# Fitting a Nanobody to a YhbY Family Protein

A lone tyrosine, the only aromatic residue of this binding site, sits among leucines and charged side chains. It belongs to our target, a YhbY family RNA-binding protein from Erysipelotrichia. All structures here are computed rather than measured, so read every effect on binding as a prediction.

Target sequence: MLSNKDRQELFALSNKLKIRYIIGKDNLSAKVFEMLDKALTANELIKVSINKHAEGEVEFFAKSISEKLGCFLIKIVGRTIVLYRQSPKRKVK

Starting nanobody, numbered sequentially along the chain: EVQLVESGGGLVQTGDSLRLSCAASGSVISISRPAWFRQAPGKQRELVARVINADTTYYADFAKVRFTISRDTAKQTVYLQMSSLRPEDTAVYYCAVRVAQFEYWGQGTQVTVSS

In the binder's CDR1 loop, Ser30 hydrogen-bonds to target Asp6, Ile31 rests against target Asp6 and Leu10, and Arg33 forms a salt bridge with target Glu44. In CDR3, Gln101 hydrogen-bonds to the backbone of target Leu45, while Phe102 lies on the target's helical Leu13, Lys16 and Leu17. Each round modifies the best design so far, which we call the baseline.

## CDR1 and the middle of CDR3

Round 1. Is the variant with Ser30Arg and Ala100Tyr worse at binding than the baseline?

Prediction: Yes, far worse. In the baseline, binder Ser30 has its hydrogen bond to target Asp6, and binder Ala100 just grazes target Asn43, Glu44 and Leu45. With both side chains enlarged, the binder cannot be placed reliably, and we cannot separate the two effects.

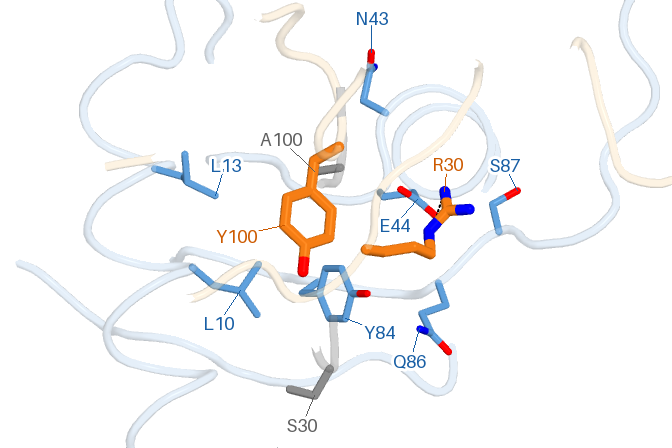
Ser30Arg and Ala100Tyr, with old side chains in gray, new ones in orange, and target residues including Leu10, Glu44 and Tyr84 in blue. In every panel, a dashed line is a polar contact in that particular model; the text counts only contacts that most of the models share.

Round 2. Suppose only Ala100Tyr were present. Would the nanobody become a poorer binder?

Prediction: Yes, a much poorer one. Again no dependable pose emerges, so the tyrosine is enough to do the damage. Alanine carries only a methyl group, and the space beside target Leu45 probably cannot hold a ring.

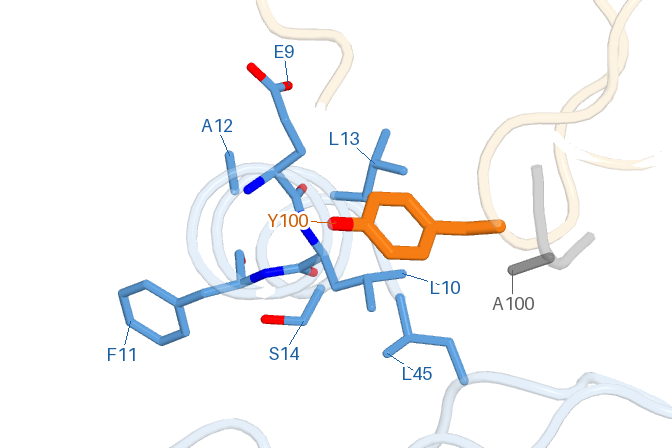
Ala100Tyr laid onto the baseline pose, with target Leu10, Leu13 and Leu45 among the residues drawn.

Round 3. What would you expect from Phe102Tyr?

Prediction: Expect weaker binding. The binder's new tyrosine still lies on target Leu13 and Lys16 and adds a hydrogen bond to the Leu13 backbone, but loses contact with target Leu17. A hydroxyl may cost more on this greasy patch than its bond repays.

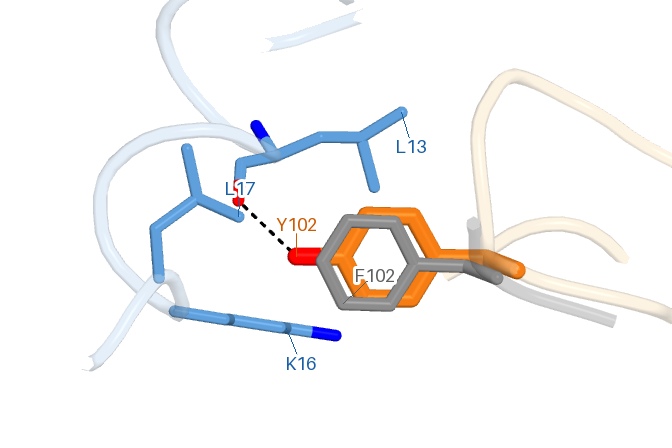
Phe102Tyr beside target Leu13, Lys16 and Leu17.

## Around target Glu44 and the basic loop

Round 4. How should a variant with Arg98Ile and Glu103Asp rank against the baseline?

Prediction: Above it. Binder Arg98 only brushes target Lys91, whereas isoleucine settles against target Arg90, Lys91 and Val92. Binder Glu103 has no lasting partner, whereas aspartate forms a salt bridge with target Arg90, touches Val92 and hydrogen-bonds to the Lys93 backbone. Removing a positive charge beside this basic loop and repositioning a negative one could both help. The pair enters the baseline together.

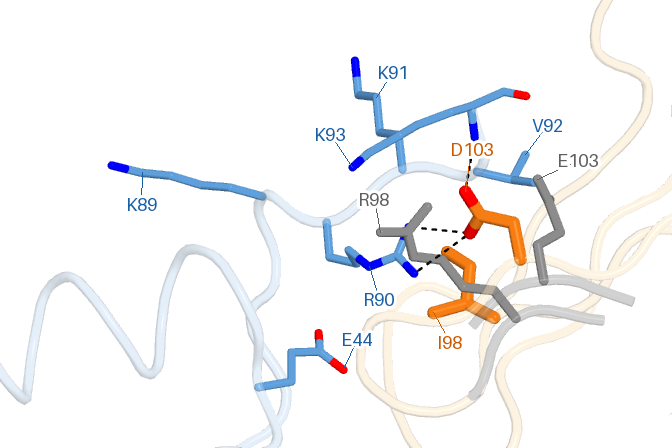
Arg98Ile and Glu103Asp with target Glu44 and the stretch from Lys89 to Lys93.

Round 5. Is Arg33Asn a substitution we would regret ordering?

Prediction: Probably; binding gets much worse. Binder Arg33 pairs with target Glu44, leans on Gln86 and Arg90, and hydrogen-bonds to the Ser87 backbone. The short, neutral asparagine merely skims target Tyr84. The binder shifts, and its Ser30 and Ile31 lose their hold on the target helix. A new salt bridge from binder Arg50 to target Glu44 apparently cannot compensate.

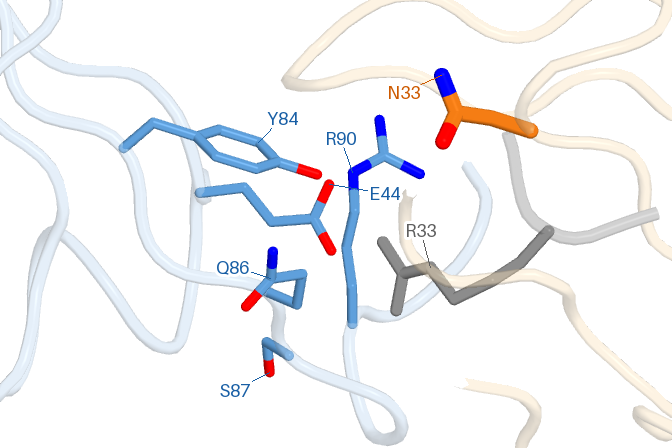
Arg33Asn with target Glu44, Tyr84, Gln86, Ser87 and Arg90.

Round 6. How do Ala100Leu and Asp103Glu together alter the interaction?

Prediction: It is greatly diminished. Binder Leu100 reaches target Leu13 and Tyr84 as well as Leu45, but the pose moves and binder Glu103 keeps none of the aspartate's contacts with the basic loop. Crowding, a lost anchor or both could be responsible.

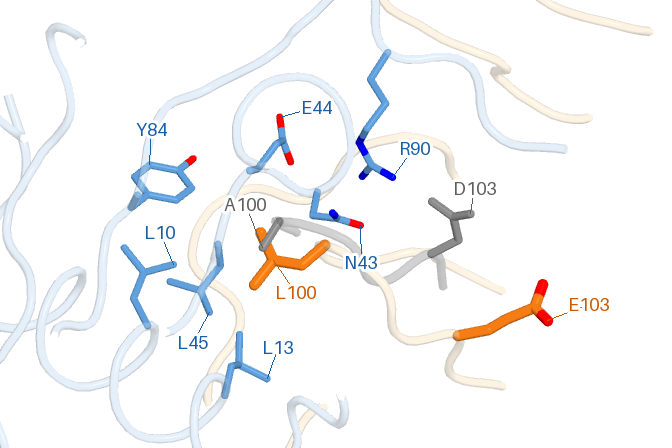
Ala100Leu and Asp103Glu with target residues including Leu13, Leu45, Tyr84 and Arg90.

Round 7. Does the Arg33Glu variant bind worse than the baseline?

Prediction: Yes, by a wide margin. The binder now presents a negative charge to target Glu44, replacing a salt bridge with likely repulsion. Taken with the asparagine result, this suggests that the position needs arginine's positive charge, its reach or both.

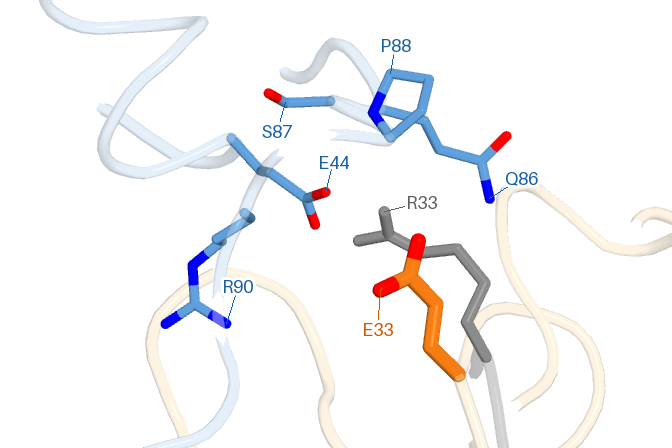
Arg33Glu with target Glu44, Gln86, Ser87, Pro88 and Arg90.

## Between the target helix and the basic loop

Round 8. Suppose we introduce Phe102Ile and Tyr104Leu. Would we have a poorer binder?

Prediction: Yes, a far poorer one. Binder Phe102 covers target Leu13, Lys16 and Leu17 while its backbone bonds to target Arg90, and binder Tyr104 lightly touches target Leu13. Without the two rings, no trustworthy pose is found. Hydrophobicity alone seems insufficient, though we cannot assign the loss to either position.

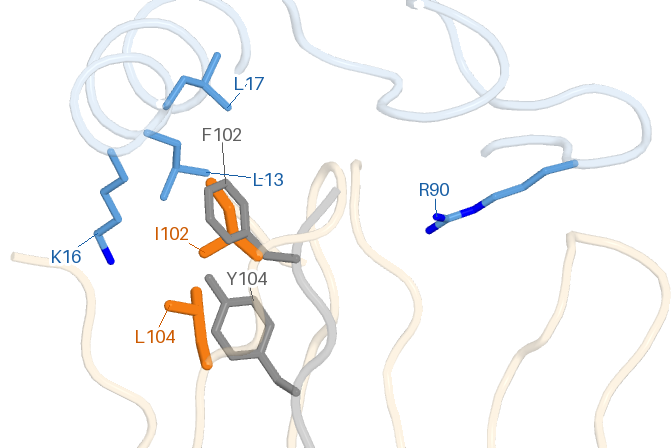
Phe102Ile and Tyr104Leu with target Leu13, Lys16, Leu17 and Arg90.

Round 9. What would you expect if we apply Asp103Tyr?

Prediction: Expect much weaker binding. The binder's tyrosine preserves the contacts with target Val92 and the Lys93 backbone, but cannot form the salt bridge to Arg90. That target arginine also now lies near binder Arg33, a like charge. Since glutamate makes no steady contact here, a carboxylate on a short side chain is probably what counts.

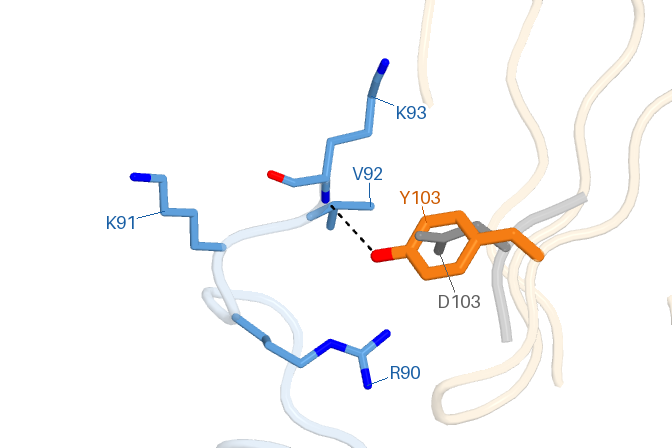
Asp103Tyr beside target Arg90, Lys91, Val92 and Lys93.

Round 10. Where should Ser27Arg with Tyr104Met rank against the baseline?

Prediction: Far below it. In CDR1, Ser27 only grazes the helix, while arginine lies against target Lys5 and gains a salt bridge with Asp6. But binder Met104 leaves target Leu13, and two hydrogen bonds disappear: binder Gln101 to target Asn43, and binder Phe102 to target Arg90. Disturbing CDR3 may outweigh the new charge pair.

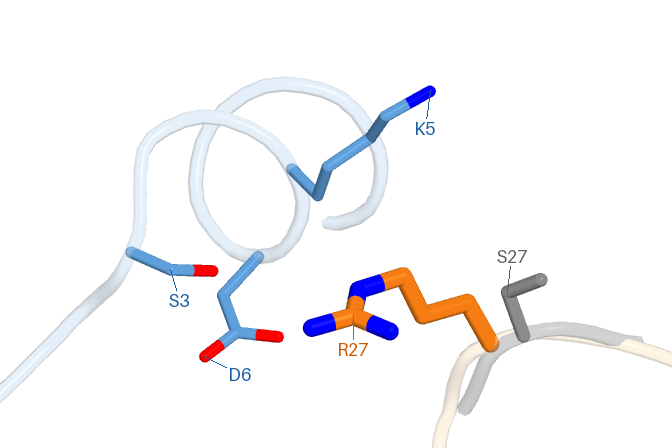
Ser27Arg with target Ser3, Lys5 and Asp6.

Round 11. Would we regret ordering Ala100Leu with Phe102Trp?

Prediction: Probably; binding falls sharply. Binder Leu100 adds target Leu10, Leu13 and Tyr84 to its neighbors, yet binder Trp102 retains only target Lys16. Between them, Gln101 loses its contacts with target Leu17, Asn43 and Leu45. The extra bulk seems to pry this part of CDR3 away.

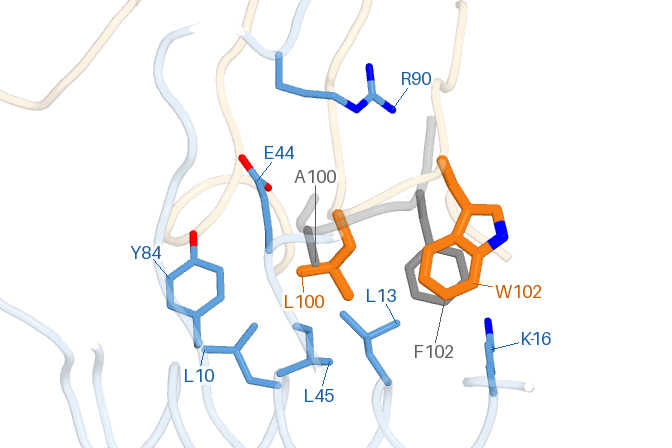
Ala100Leu and Phe102Trp with target residues including Leu13, Lys16, Leu45 and Tyr84.

Round 12. What do Arg33Asn and Phe102Ile do to the interaction?

Prediction: They weaken it severely. The binder gives up both its partner for target Glu44 and its ring on the helix, and the modelled complex is too uncertain to interpret. Arg33Asn is already very costly alone, so we learn little about the isoleucine.

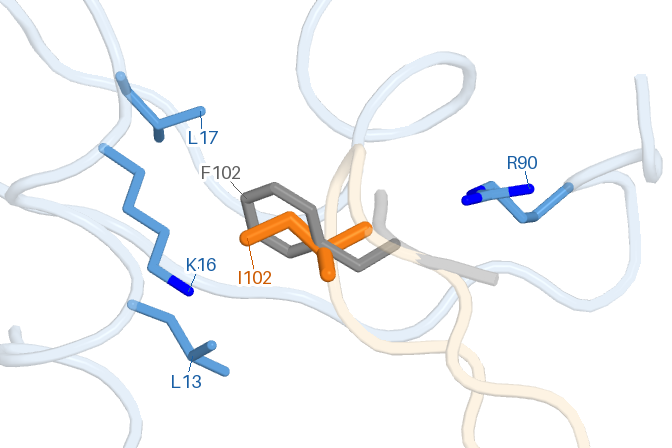
Phe102Ile with target Leu13, Lys16, Leu17 and Arg90.

Round 13. Is the Ala100Val variant worse at binding than the baseline?

Prediction: Yes, far worse. Valine keeps alanine's contacts with target Leu45 and Arg90 and adds Glu44 and Tyr84. However, binder Gln101 and Phe102 lose their hydrogen bonds to target Asn43 and Arg90, respectively. Even two extra methyl groups appear to unsettle the neighbors, so more contact need not mean a better fit.

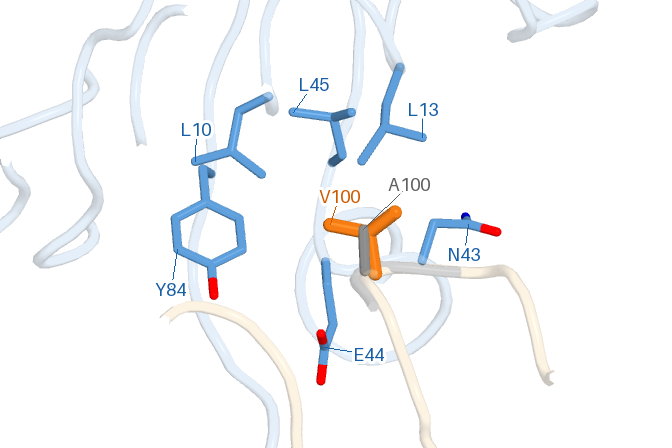
Ala100Val with target residues including Asn43, Glu44, Leu45 and Tyr84.

## Around target Leu13 and the edges of the interface

Round 14. Suppose Tyr104Ala were present. Would the binder be poorer for it?

Prediction: Yes, poorer. Alanine loses the tyrosine's glancing contact with target Leu13, and binder Gln101 loses its bond to the target's Asn43 backbone. A ring that touches the target so lightly may matter by supporting the shape of CDR3.

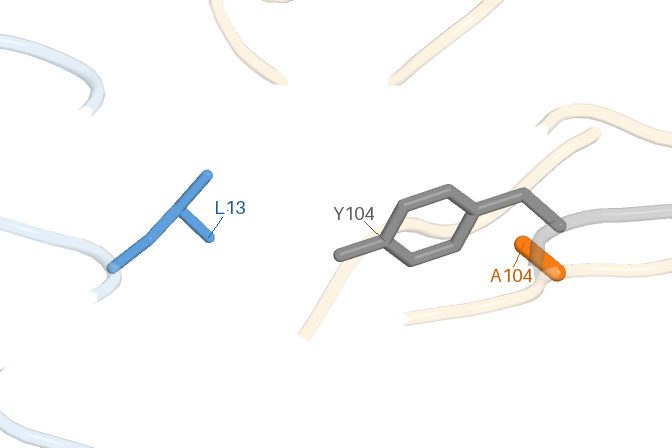
Tyr104Ala beside target Leu13.

Round 15. What would you expect from Ala54Glu together with Val99Ile?

Prediction: Expect stronger binding. Binder position 54, in CDR2, has no stable target contact before or after. Binder Val99 scarcely reaches target Leu13, while isoleucine, one carbon larger, rests against it. That hydrophobic packing is the visible explanation, but neither substitution is tested alone. Both join the baseline.

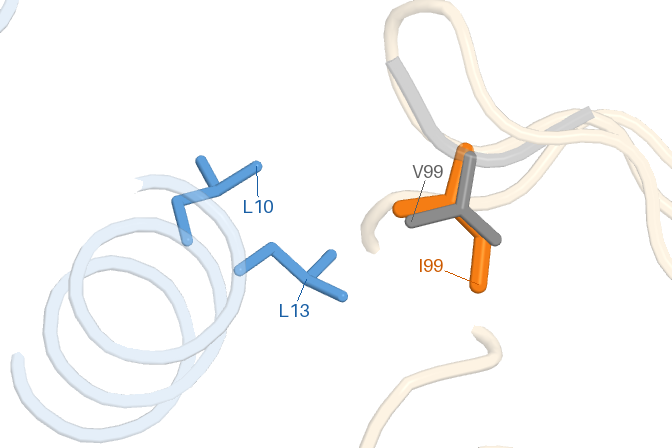
Val99Ile with target Leu10 and Leu13.

Round 16. How should we rank Ser27Lys with Tyr104Lys against the baseline?

Prediction: Far below it. In this baseline, binder Ser27 hydrogen-bonds to target Lys5, and binder Tyr104 brushes target Leu13 and Lys16. Neither new lysine finds a steady partner, and binder Ile99 comes off target Leu13. Positive charges may be unwelcome near the target's lysines, and losing the ring may again loosen CDR3.

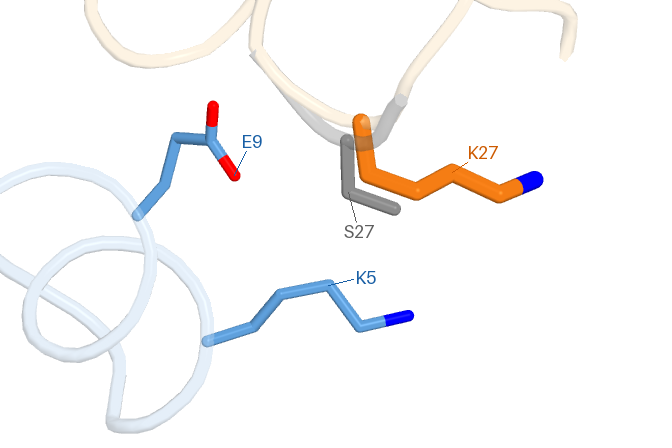
Ser27Lys with target Lys5 and Glu9.

## Along CDR3

Round 17. Is Phe102Leu an order we would regret?

Prediction: Probably; binding gets far worse. The binder's phenylalanine lies across target Leu13 and Lys16, and with leucine there is no convincing placement of the binder. Both residues are hydrophobic, so the broad, flat ring is likely to be what suits this surface.

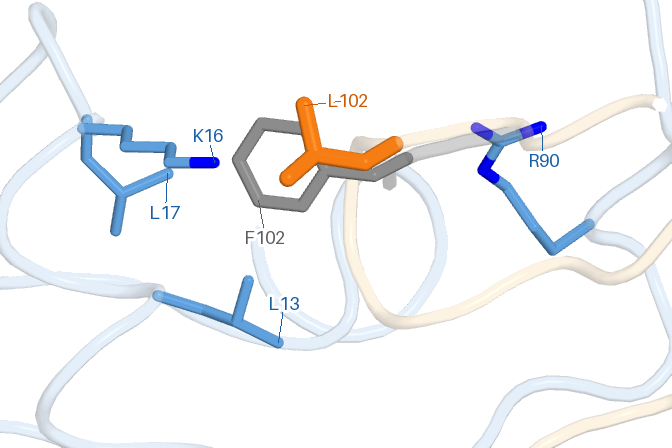
Phe102Leu with target Leu13, Lys16, Leu17 and Arg90.

Round 18. How does Ala100Trp alter the interaction?

Prediction: It is greatly diminished. Binder Ala100 tucks against target Leu45 and Tyr84, with its backbone bonded to target Arg90. Tryptophan yields no reliable pose. As with valine, leucine and tyrosine, lack of room is the simplest inference.

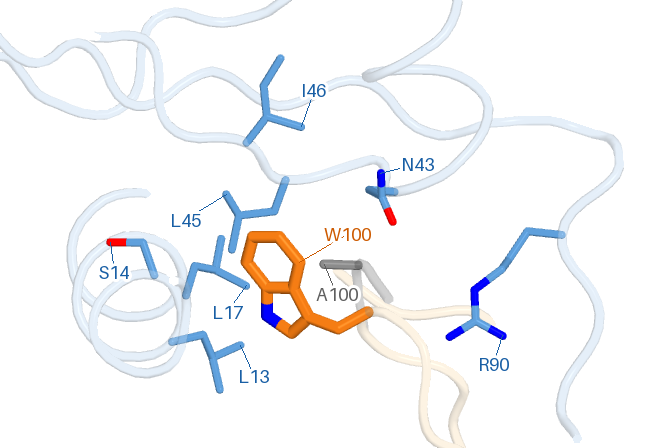
Ala100Trp laid onto the baseline pose, with target residues including Leu13, Leu17, Asn43 and Leu45.

Round 19. Is the Val97Leu variant worse at binding than the baseline?

Prediction: No, it is better, and the substitution is kept. Neither valine nor leucine at binder position 97 makes steady contact with the target, so the contacts do not explain the gain. An effect on the binder's own packing is possible.

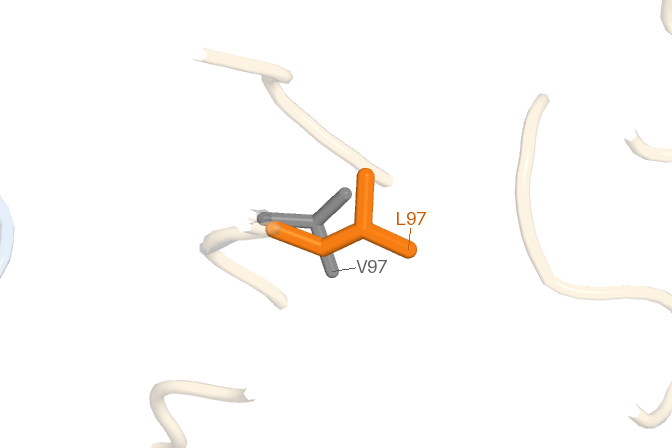
Val97Leu in the binder, with no target residue near enough to be drawn.

## The whole interface

The best design carries Ala54Glu, Val97Leu, Arg98Ile, Val99Ile and Glu103Asp. It is predicted to bind far better than the starting nanobody, and its interface is modelled with confidence.

Final sequence: EVQLVESGGGLVQTGDSLRLSCAASGSVISISRPAWFRQAPGKQRELVARVINEDTTYYADFAKVRFTISRDTAKQTVYLQMSSLRPEDTAVYYCALIIAQFDYWGQGTQVTVSS

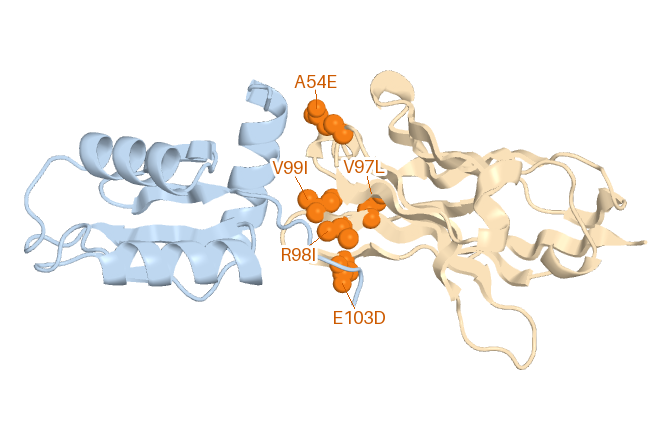
The final complex, with the target in pale blue, the binder in pale orange and the side chains that differ from the start as orange spheres.

So what does this target want? Along its helix, the predictions favor closely fitted hydrophobic groups from the binder: Phe102 across target Leu13, Lys16 and Leu17, Ile99 on target Leu13, and Ile31 on target Leu10. Beside target Leu45 they favor the binder's tiny Ala100, which appears to leave its neighbor Gln101 free to hydrogen-bond to the target backbone. Binder Tyr104 is worth keeping despite its slight contact.

At the charged loops, the predictions favor binder Arg33 opposite target Glu44 and the short, acidic Asp103 opposite target Arg90, with the binder's uncharged Ile98 against target Arg90, Lys91 and Val92. Away from direct contact, they prefer binder Leu97, while the contribution of Glu54 remains unresolved.

They argue against enlarging binder position 100, neutralizing position 33 or 103, reversing the charge at 33, removing the ring at 104, and exchanging Phe102 for an aliphatic side chain or a more polar ring.